User: How does this starting nanobody sit on its target, an EscG/YscG/SsaH family co-chaperone of the type III secretion needle protein from Pseudomonadota?

Target: MSPPSFPRLIVELSFAAVSQRLRPEVKEILAALPDWIDDPQQLARCEAMLLYSLGRYRAAAKRLAKLSADDCVQLRGLVLMKTQQMPNSLTPPESCS

Starting design: QVQLVESGGGLVQAGGSLRLSCAASGAFRSLDIVTWFRQAPGKEREFVAAVSVSDGSATYLPSVKGRFTISRDNAKNTVYLQMSSLKPEDTAVYYCGGLDLSDDDDDGVQDYWGQGTQVTVSS

Structure prediction before any mutation:
Amino acid sequence: MSPPSFPRLIVELSFAAVSQRLRPEVKEILAALPDWIDDPQQLARCEAMLLYSLGRYRAAAKRLAKLSADDCVQLRGLVLMKTQQMPNSLTPPESCS
Amino acid sequence: QVQLVESGGGLVQAGGSLRLSCAASGAFRSLDIVTWFRQAPGKEREFVAAVSVSDGSATYLPSVKGRFTISRDNAKNTVYLQMSSLKPEDTAVYYCGGLDLSDDDDDGVQDYWGQGTQVTVSS
């Protein structure tokens, strides 16, 4: 018997909620996660997934940085892809000085 | 501000090796993560590998794990992607990007990027 864990259930419901324009509700869940999840690694995984669902990719990367590099590889790749606006070879910035 | 310049691309036969460099100018040490991406003609960009500037830990796309090694040399402000056992499907323009995690809420925006270096693997 392996029913979905509470953190997994929260993540799945949050992704569905964001797709239904319930972003404020997902933000409330995100804020409550530290009260519901005791394991620091599981907390970081759930926070990263919810932040990704909200489009907060830099914040998701910060949570993933707390985890081993071999943890959440697929999400990590997606998050890093979203933080990058590649390629800019046709119109690179000329100068900032 | 940090500018990144990719180099080391070229034409190589299948099974061969190539080392790409991502050289940073400016505040390299302000970056937390340096990432290699690639884009083949007519395809979406894909993540290849990332390295933590502070501790050197690395993450790889599963299809390149074991063949590619990402590393950094903080003394030279450079990140390397050592590619071995190259296959024609590795043919792409390779880009490096840098991410500074000091600010938490500007989502979806690359902090720093390069112009790319072409890698072509012939059979």

Expert: Structures and outcomes here are computed, with each change's effect inferred from a predicted complex rather than measured. Numbering runs sequentially along each chain.

The binder's I33, F37 and F47 cover a hydrophobic helical patch around target L80 and M81. Binder T59 lies against target V73 and R76, and binder K65 forms a salt bridge with target D70. The acidic CDR3 loop runs past target R58 and K62 and reaches target T83.

User: In CDR3, D107 rests against target G55 and R56, and V109's backbone hydrogen-bonds to target R58. Give me a call on D107->L with V109->A: keep, cut, or indifferent?

Expert: Indifferent; predicted binding is about flat, so the starting design remains the incumbent. L107 finds no lasting partner, A109 only grazes R58, and binder D106 loses its backbone bond to R58. These contacts appear dispensable here.

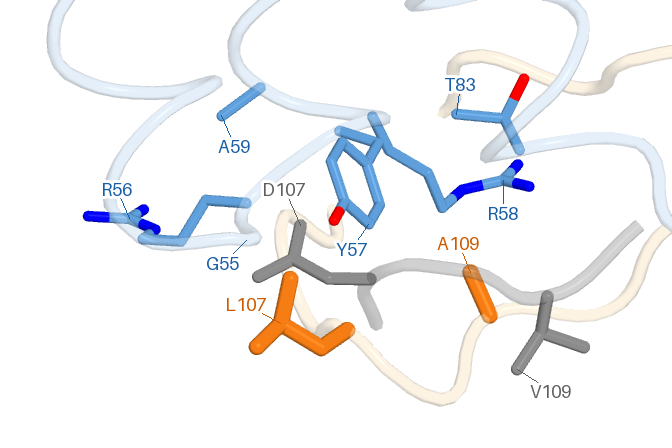
D107->L and V109->A near target R56 and R58, with old side chains gray, new ones orange and target residues blue. Throughout, dashed lines are the polar contacts of just the one model drawn; the text goes by what most predictions agree on, which may be fewer bonds.

User: Binder D111 forms a salt bridge with target R58. Does D107->S with D111->N weaken the hold?

Expert: No, the predicted hold is firmer, and this becomes the incumbent. S107 has no regular contact, while N111 hydrogen-bonds to target T83's backbone and lies against Q84. Binder D106 trades its backbone bond to R58 for side-by-side contact. A neutral amide can donate a hydrogen bond where aspartate cannot, which may explain the gain, though the changes come together.

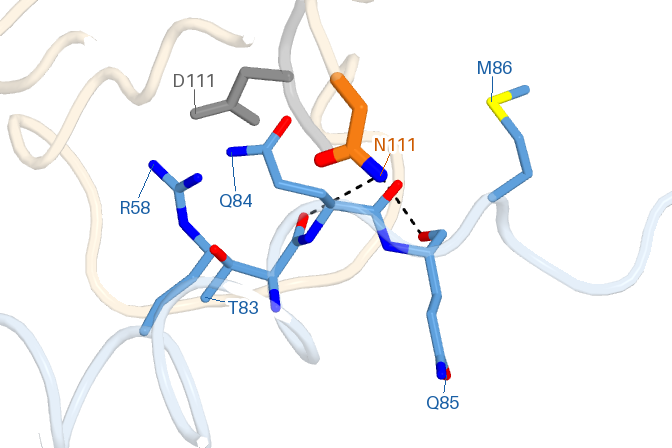
D111->N with target R58, T83 and Q84.

User: A58 in the binder's CDR2 brushes target A69, and D103 in CDR3 brushes target R58. State how A58->F with D103->W alters the interaction.

Expert: The predicted interaction is greatly diminished. The model cannot place the binder reliably, so new contacts are unknown. Either large ring might crowd the edge of the interface.

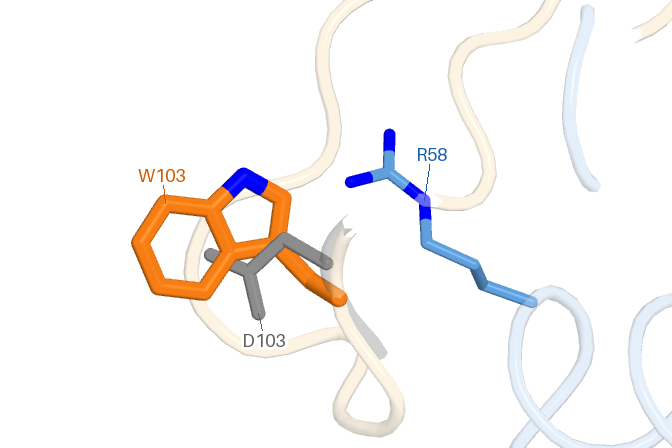
D103->W beside target R58.

User: D104 forms a salt bridge with target K62, and N111 bonds to target T83. True or false: D104->T with N111->L costs binding.

Expert: True, much of the predicted binding is lost, and no dependable complex emerges. Threonine lacks the charge and leucine the hydrogen-bonding group, so either loss could be responsible.

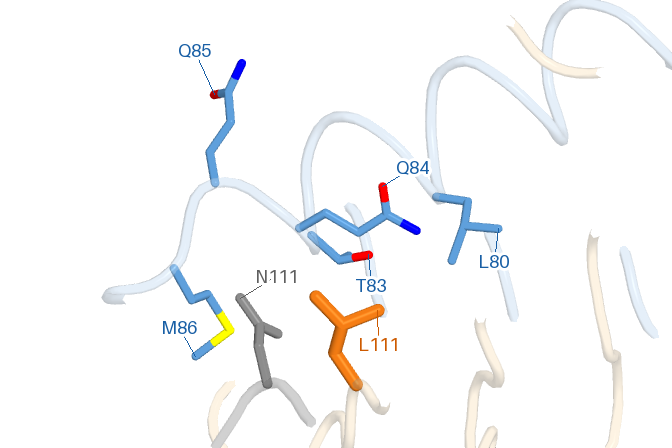
N111->L among target T83, Q84 and Q85.

User: I33 in CDR1 touches target L80, and L101 in CDR3 sits against target A61 and K62. Where does I33->Y with L101->Y stand relative to the incumbent?

Expert: Far behind in predicted binding, with the binder's placement uncertain. Both aliphatic residues may occupy spaces that fit a tyrosine poorly.

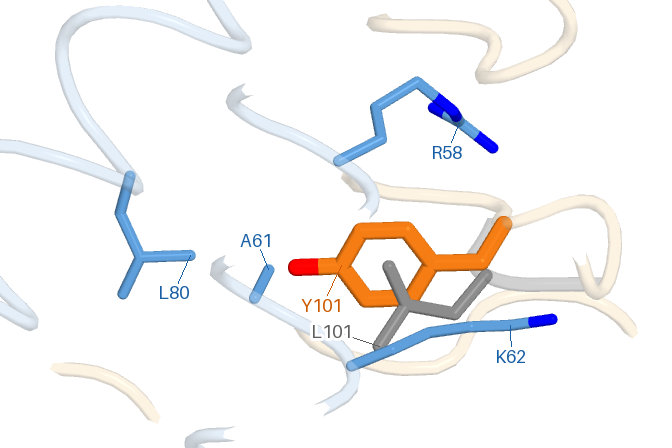
L101->Y, laid onto the earlier design's pose, near target A61 and K62.

User: S102 skims target K62, and D106 forms a salt bridge with target R58. I'm worried S102->T with D106->Y might wreck binding. Should I be?

Expert: Yes, binding is predicted to worsen sharply, with no trustworthy pose. Removing a negative charge beside arginine is a plausible cause, but threonine's branching could also disturb the loop.

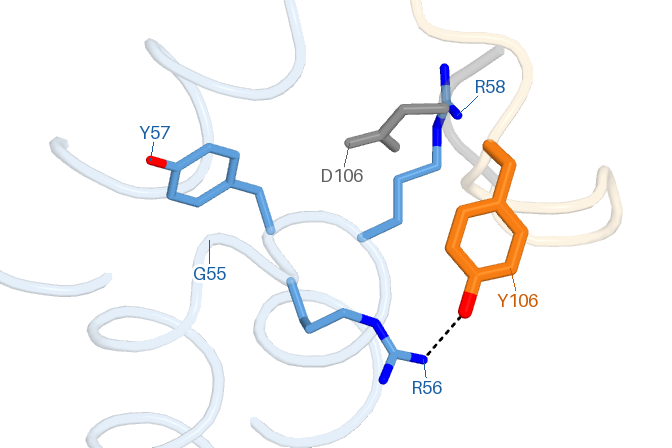
D106->Y near target R56 and R58.

User: Back to binder A58, beside target A69, and L101, against target A61 and K62. A58->L with L101->I: keep, cut, or indifferent?

Expert: Cut; predicted binding falls steeply and the docking is unresolved. Isoleucine branches closer to the backbone than leucine, so shape may matter at 101. However, both designs that alter L101 also enlarge A58 or I33.

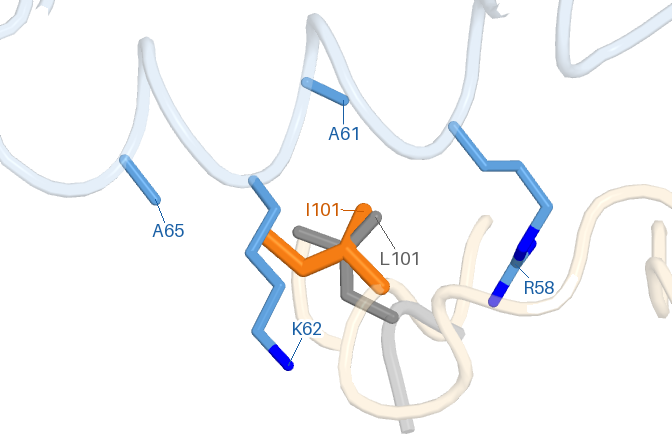
L101->I near target A61, K62 and A65.

User: T35 in CDR1 contacts target L80, and G98 in CDR3 just reaches target Q84. Does T35->M with G98->A loosen the hold?

Expert: Yes, the predicted hold is much reduced, and the model settles on no arrangement. Both changes add bulk near the central patch, where room may be scarce.

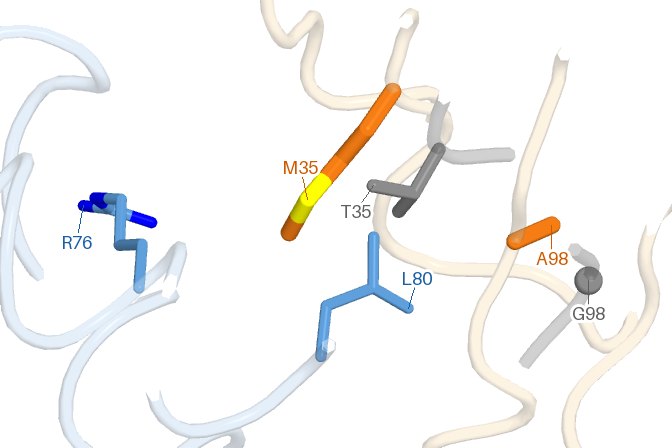
T35->M and G98->A, with target R76 and L80.

User: Neither F28 in CDR1 nor Q110 in CDR3 consistently touches the target in the incumbent. What does F28->I with Q110->P do to the interaction?

Expert: It is greatly diminished in the prediction, leaving no credible pose. Contacts do not explain this. Proline restricts the backbone and might misdirect the loop leading into N111.

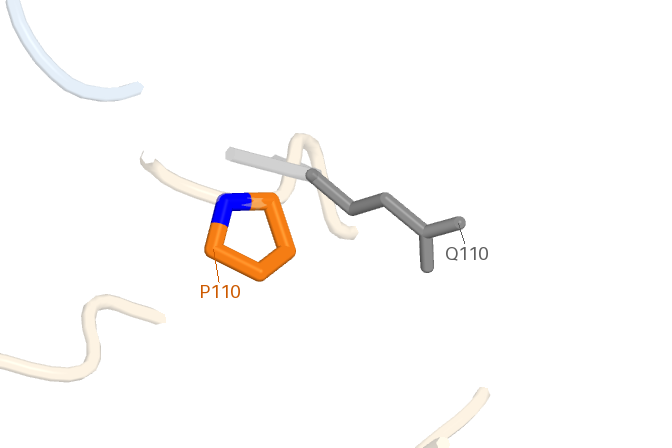
Q110->P, with no target residue close enough to draw.

User: L101 leans on target A61 and K62, and N111 on target T83 and Q84. True or false: L101->D with N111->F sacrifices binding.

Expert: True, the predicted loss is large and the binder has no clear position. Aspartate gives up a hydrophobic contact despite the nearby lysine, and phenylalanine cannot make asparagine's hydrogen bond. Either may contribute.

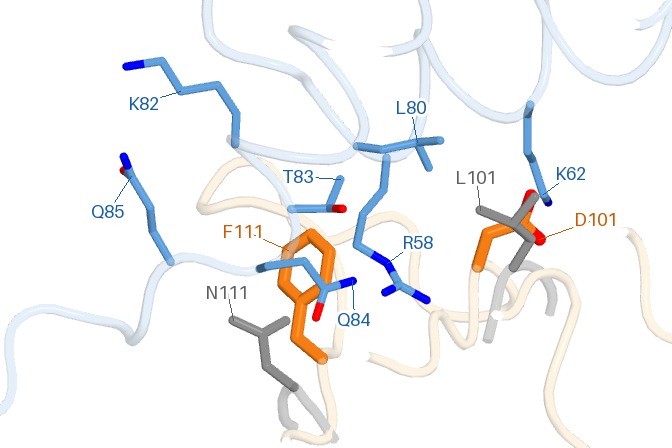
L101->D and N111->F, laid onto the earlier design's pose, with target K62, T83 and Q84.

User: T35 meets target L80, and S57 in CDR2 grazes target A69. Where does T35->R with S57->G stand?

Expert: Far behind the incumbent in predicted binding, without a reliable complex. A long, charged arginine probably suits the surface around L80 poorly, though glycine may also loosen CDR2.

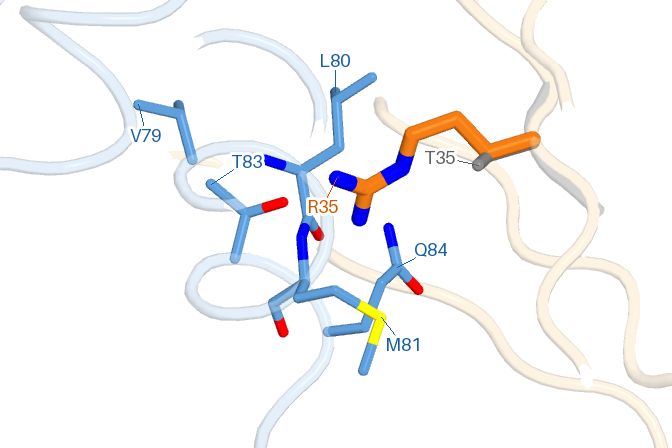
T35->R, laid onto the earlier design's pose, near target L80, M81 and Q84.

User: Besides T35's contact with target L80, binder T59 hydrogen-bonds to target A69's backbone and touches V73 and R76. Should I worry about T35->F with T59->V?

Expert: Yes, binding is predicted to worsen. F35 reaches target L80 and Q84, while binder F37 loses both. V59 touches A69, V73 and R76 but has no hydroxyl for the hydrogen bond. Binder D103 gains a salt bridge with target R58, apparently too little to offset a displaced F37 and the missing bond.

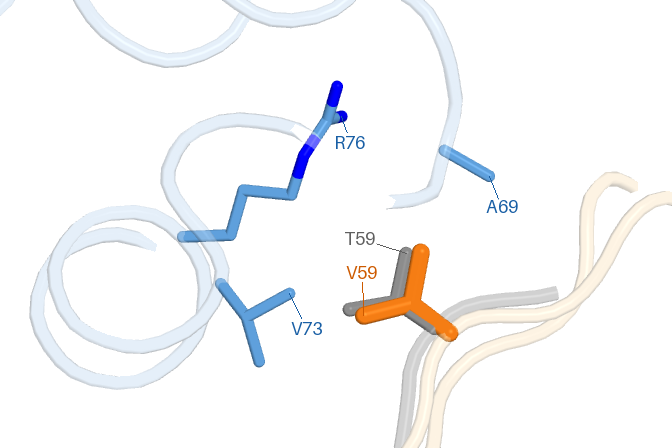
T59->V against target A69, V73 and R76.

User: L99 in CDR3 lies against target R58 and T83, and D103 is just within reach of R58. Your call on L99->H with D103->E?

Expert: Cut; predicted binding is far worse, with no convincing pose. The second change preserves charge, so suspicion leans toward the polar ring replacing leucine, though neither is tested alone.

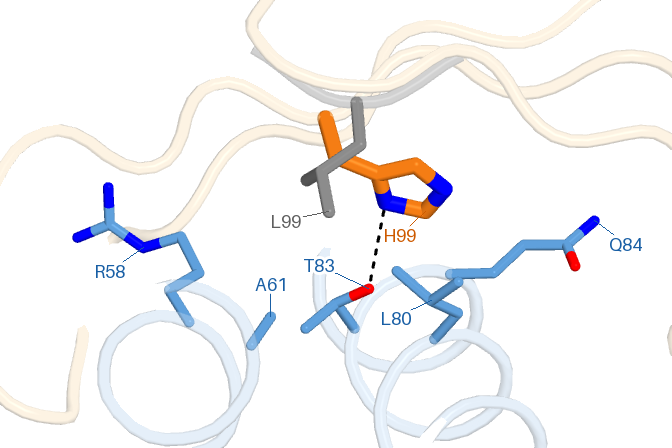
L99->H near target R58, L80 and T83.

User: S57 lightly touches target A69, as D100 does target R58. Does S57->K with D100->T reduce the hold?

Expert: Yes, the predicted hold is weaker. K57 still only skims A69, and T100 has no persistent contact. Binder D104 loses its salt bridge with target K62, and D106 its close fit against R58. D100 may help arrange the acidic loop.

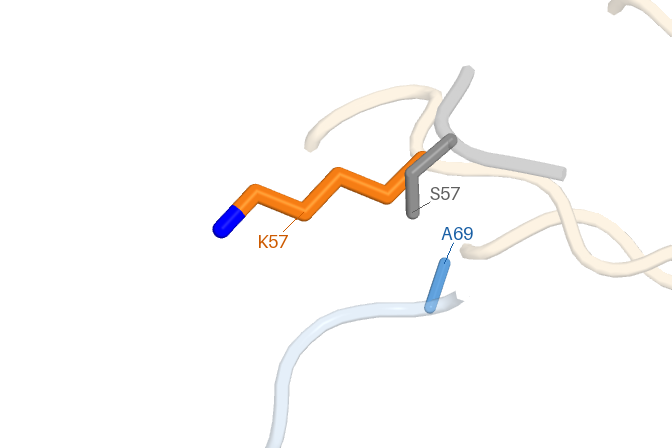
S57->K beside target A69.

User: I33 touches target L80, while its neighbour V34 makes no regular contact. State how I33->V with V34->M alters the interaction.

Expert: The predicted interaction is essentially unaltered, so the incumbent stays. V33 still meets L80, M34 stays out of the interface, and binder D103 picks up a salt bridge with target R58. A smaller aliphatic residue seems sufficient at 33.

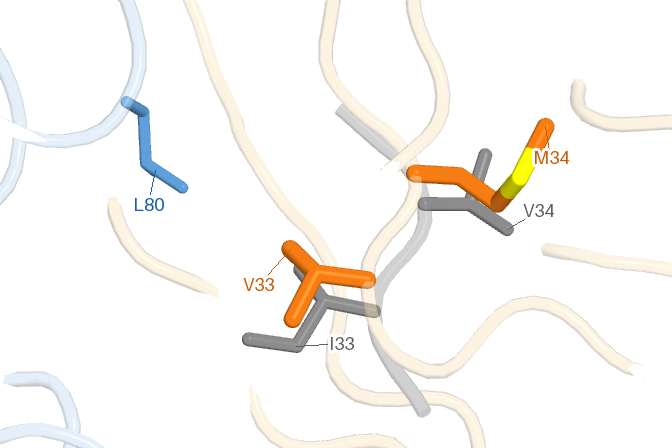
I33->V and V34->M, with target L80.

User: S107 and G108 in CDR3 have no stable target contacts. True or false: S107->V with G108->P costs binding.

Expert: False; predicted binding improves, making this the incumbent. V107's backbone hydrogen-bonds to target R58, and P108 brushes R58 and Q85. Binder W113 gains contact with target P87, while D106 loses its close fit against R58. Both new residues limit backbone freedom and may hold the loop in a useful shape.

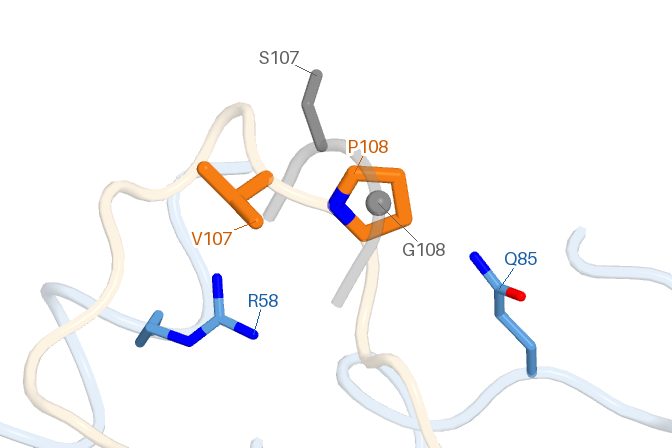
S107->V and G108->P near target R58 and Q85.

User: L99 rests on target T83, and D100's backbone now bonds to target R58. Where does L99->F with D100->E stand?

Expert: Far behind in predicted binding, and the pose is undetermined. Hydrophobicity and charge are preserved, but both side chains grow, suggesting that this stretch is sensitive to size.

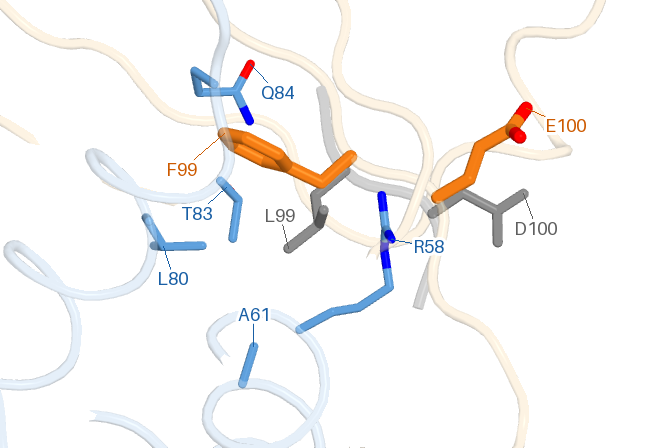
L99->F and D100->E, laid onto the earlier design's pose, near target R58 and T83.

User: F28 has no lasting target contact, and D103 now lies against target R58. Might F28->L with D103->G wreck binding?

Expert: No, binding is predicted to improve, and this becomes the incumbent. L28 stays clear of the target, and G103 only grazes target R58 and K62. Binder D105 gains a salt bridge with K62, and V109 settles against R58. Glycine may let the loop turn more favorably, which would fit the poor results with tryptophan and glutamate there, but L28's share is unknown.

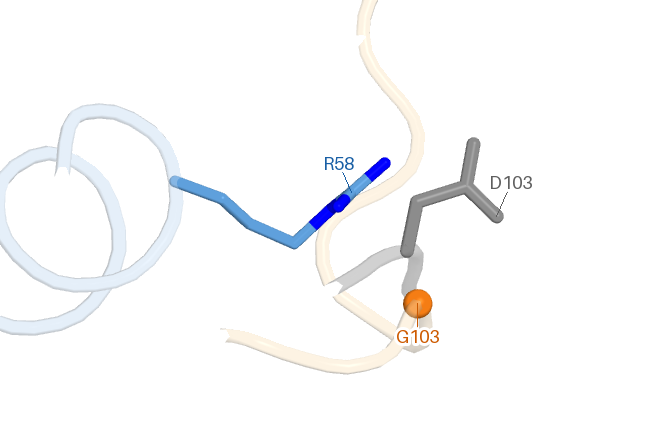
D103->G beside target R58.

User: G97 at the base of CDR3 skims target Q84, and D100's backbone bonds to target R58. G97->Y with D100->L: keep, cut, or indifferent?

Expert: Cut; predicted binding drops heavily, with no dependable placement. Tyrosine may crowd the area around Q84, and leucine may disrupt the loop's arrangement near R58.

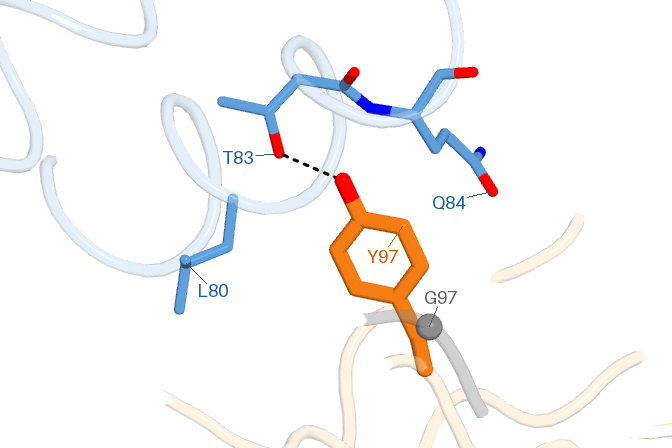
G97->Y near target L80, T83 and Q84.

User: Which design comes out best, and what does this target want?

Expert: The best carries F28->L, D103->G, D107->V, G108->P and D111->N. Its predicted binding is far better than the start's, although its modelled interface is only moderately confident.

Final design: QVQLVESGGGLVQAGGSLRLSCAASGALRSLDIVTWFRQAPGKEREFVAAVSVSDGSATYLPSVKGRFTISRDNAKNTVYLQMSSLKPEDTAVYYCGGLDLSGDDDVPVQNYWGQGTQVTVSS

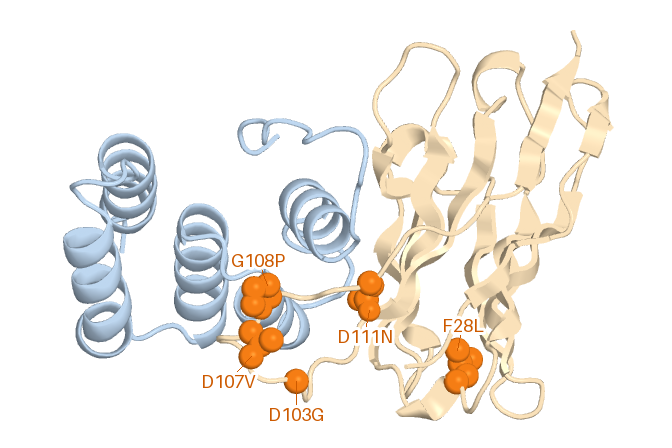
The whole final complex, target pale blue and binder pale orange, with side chains that differ from the start as orange spheres.

The predictions favor a close hydrophobic fit around target L80 and M81: binder isoleucine or valine at 33, a small threonine at 35, and the aromatic F37 and W113. They favor T59's hydroxyl for the backbone of target A69, and retain binder K65 opposite target D70.

In CDR3, they favor leucines at 99 and 101 against target T83, A61 and K62, and an amide at 111 for T83's backbone. The target's basic patch is met by binder D105 at K62, D106 at R56, and the backbones of D100, D104 and V107 at R58. Glycine at 103 and valine-proline at 107 and 108 may shape that loop.

They disfavor designs with added bulk at binder 35, 58, 97 or 98, proline at 110, or replacements for L99, D100, L101 or N111. Because every change comes paired with another, these are warnings about combinations, with no single residue's role proven.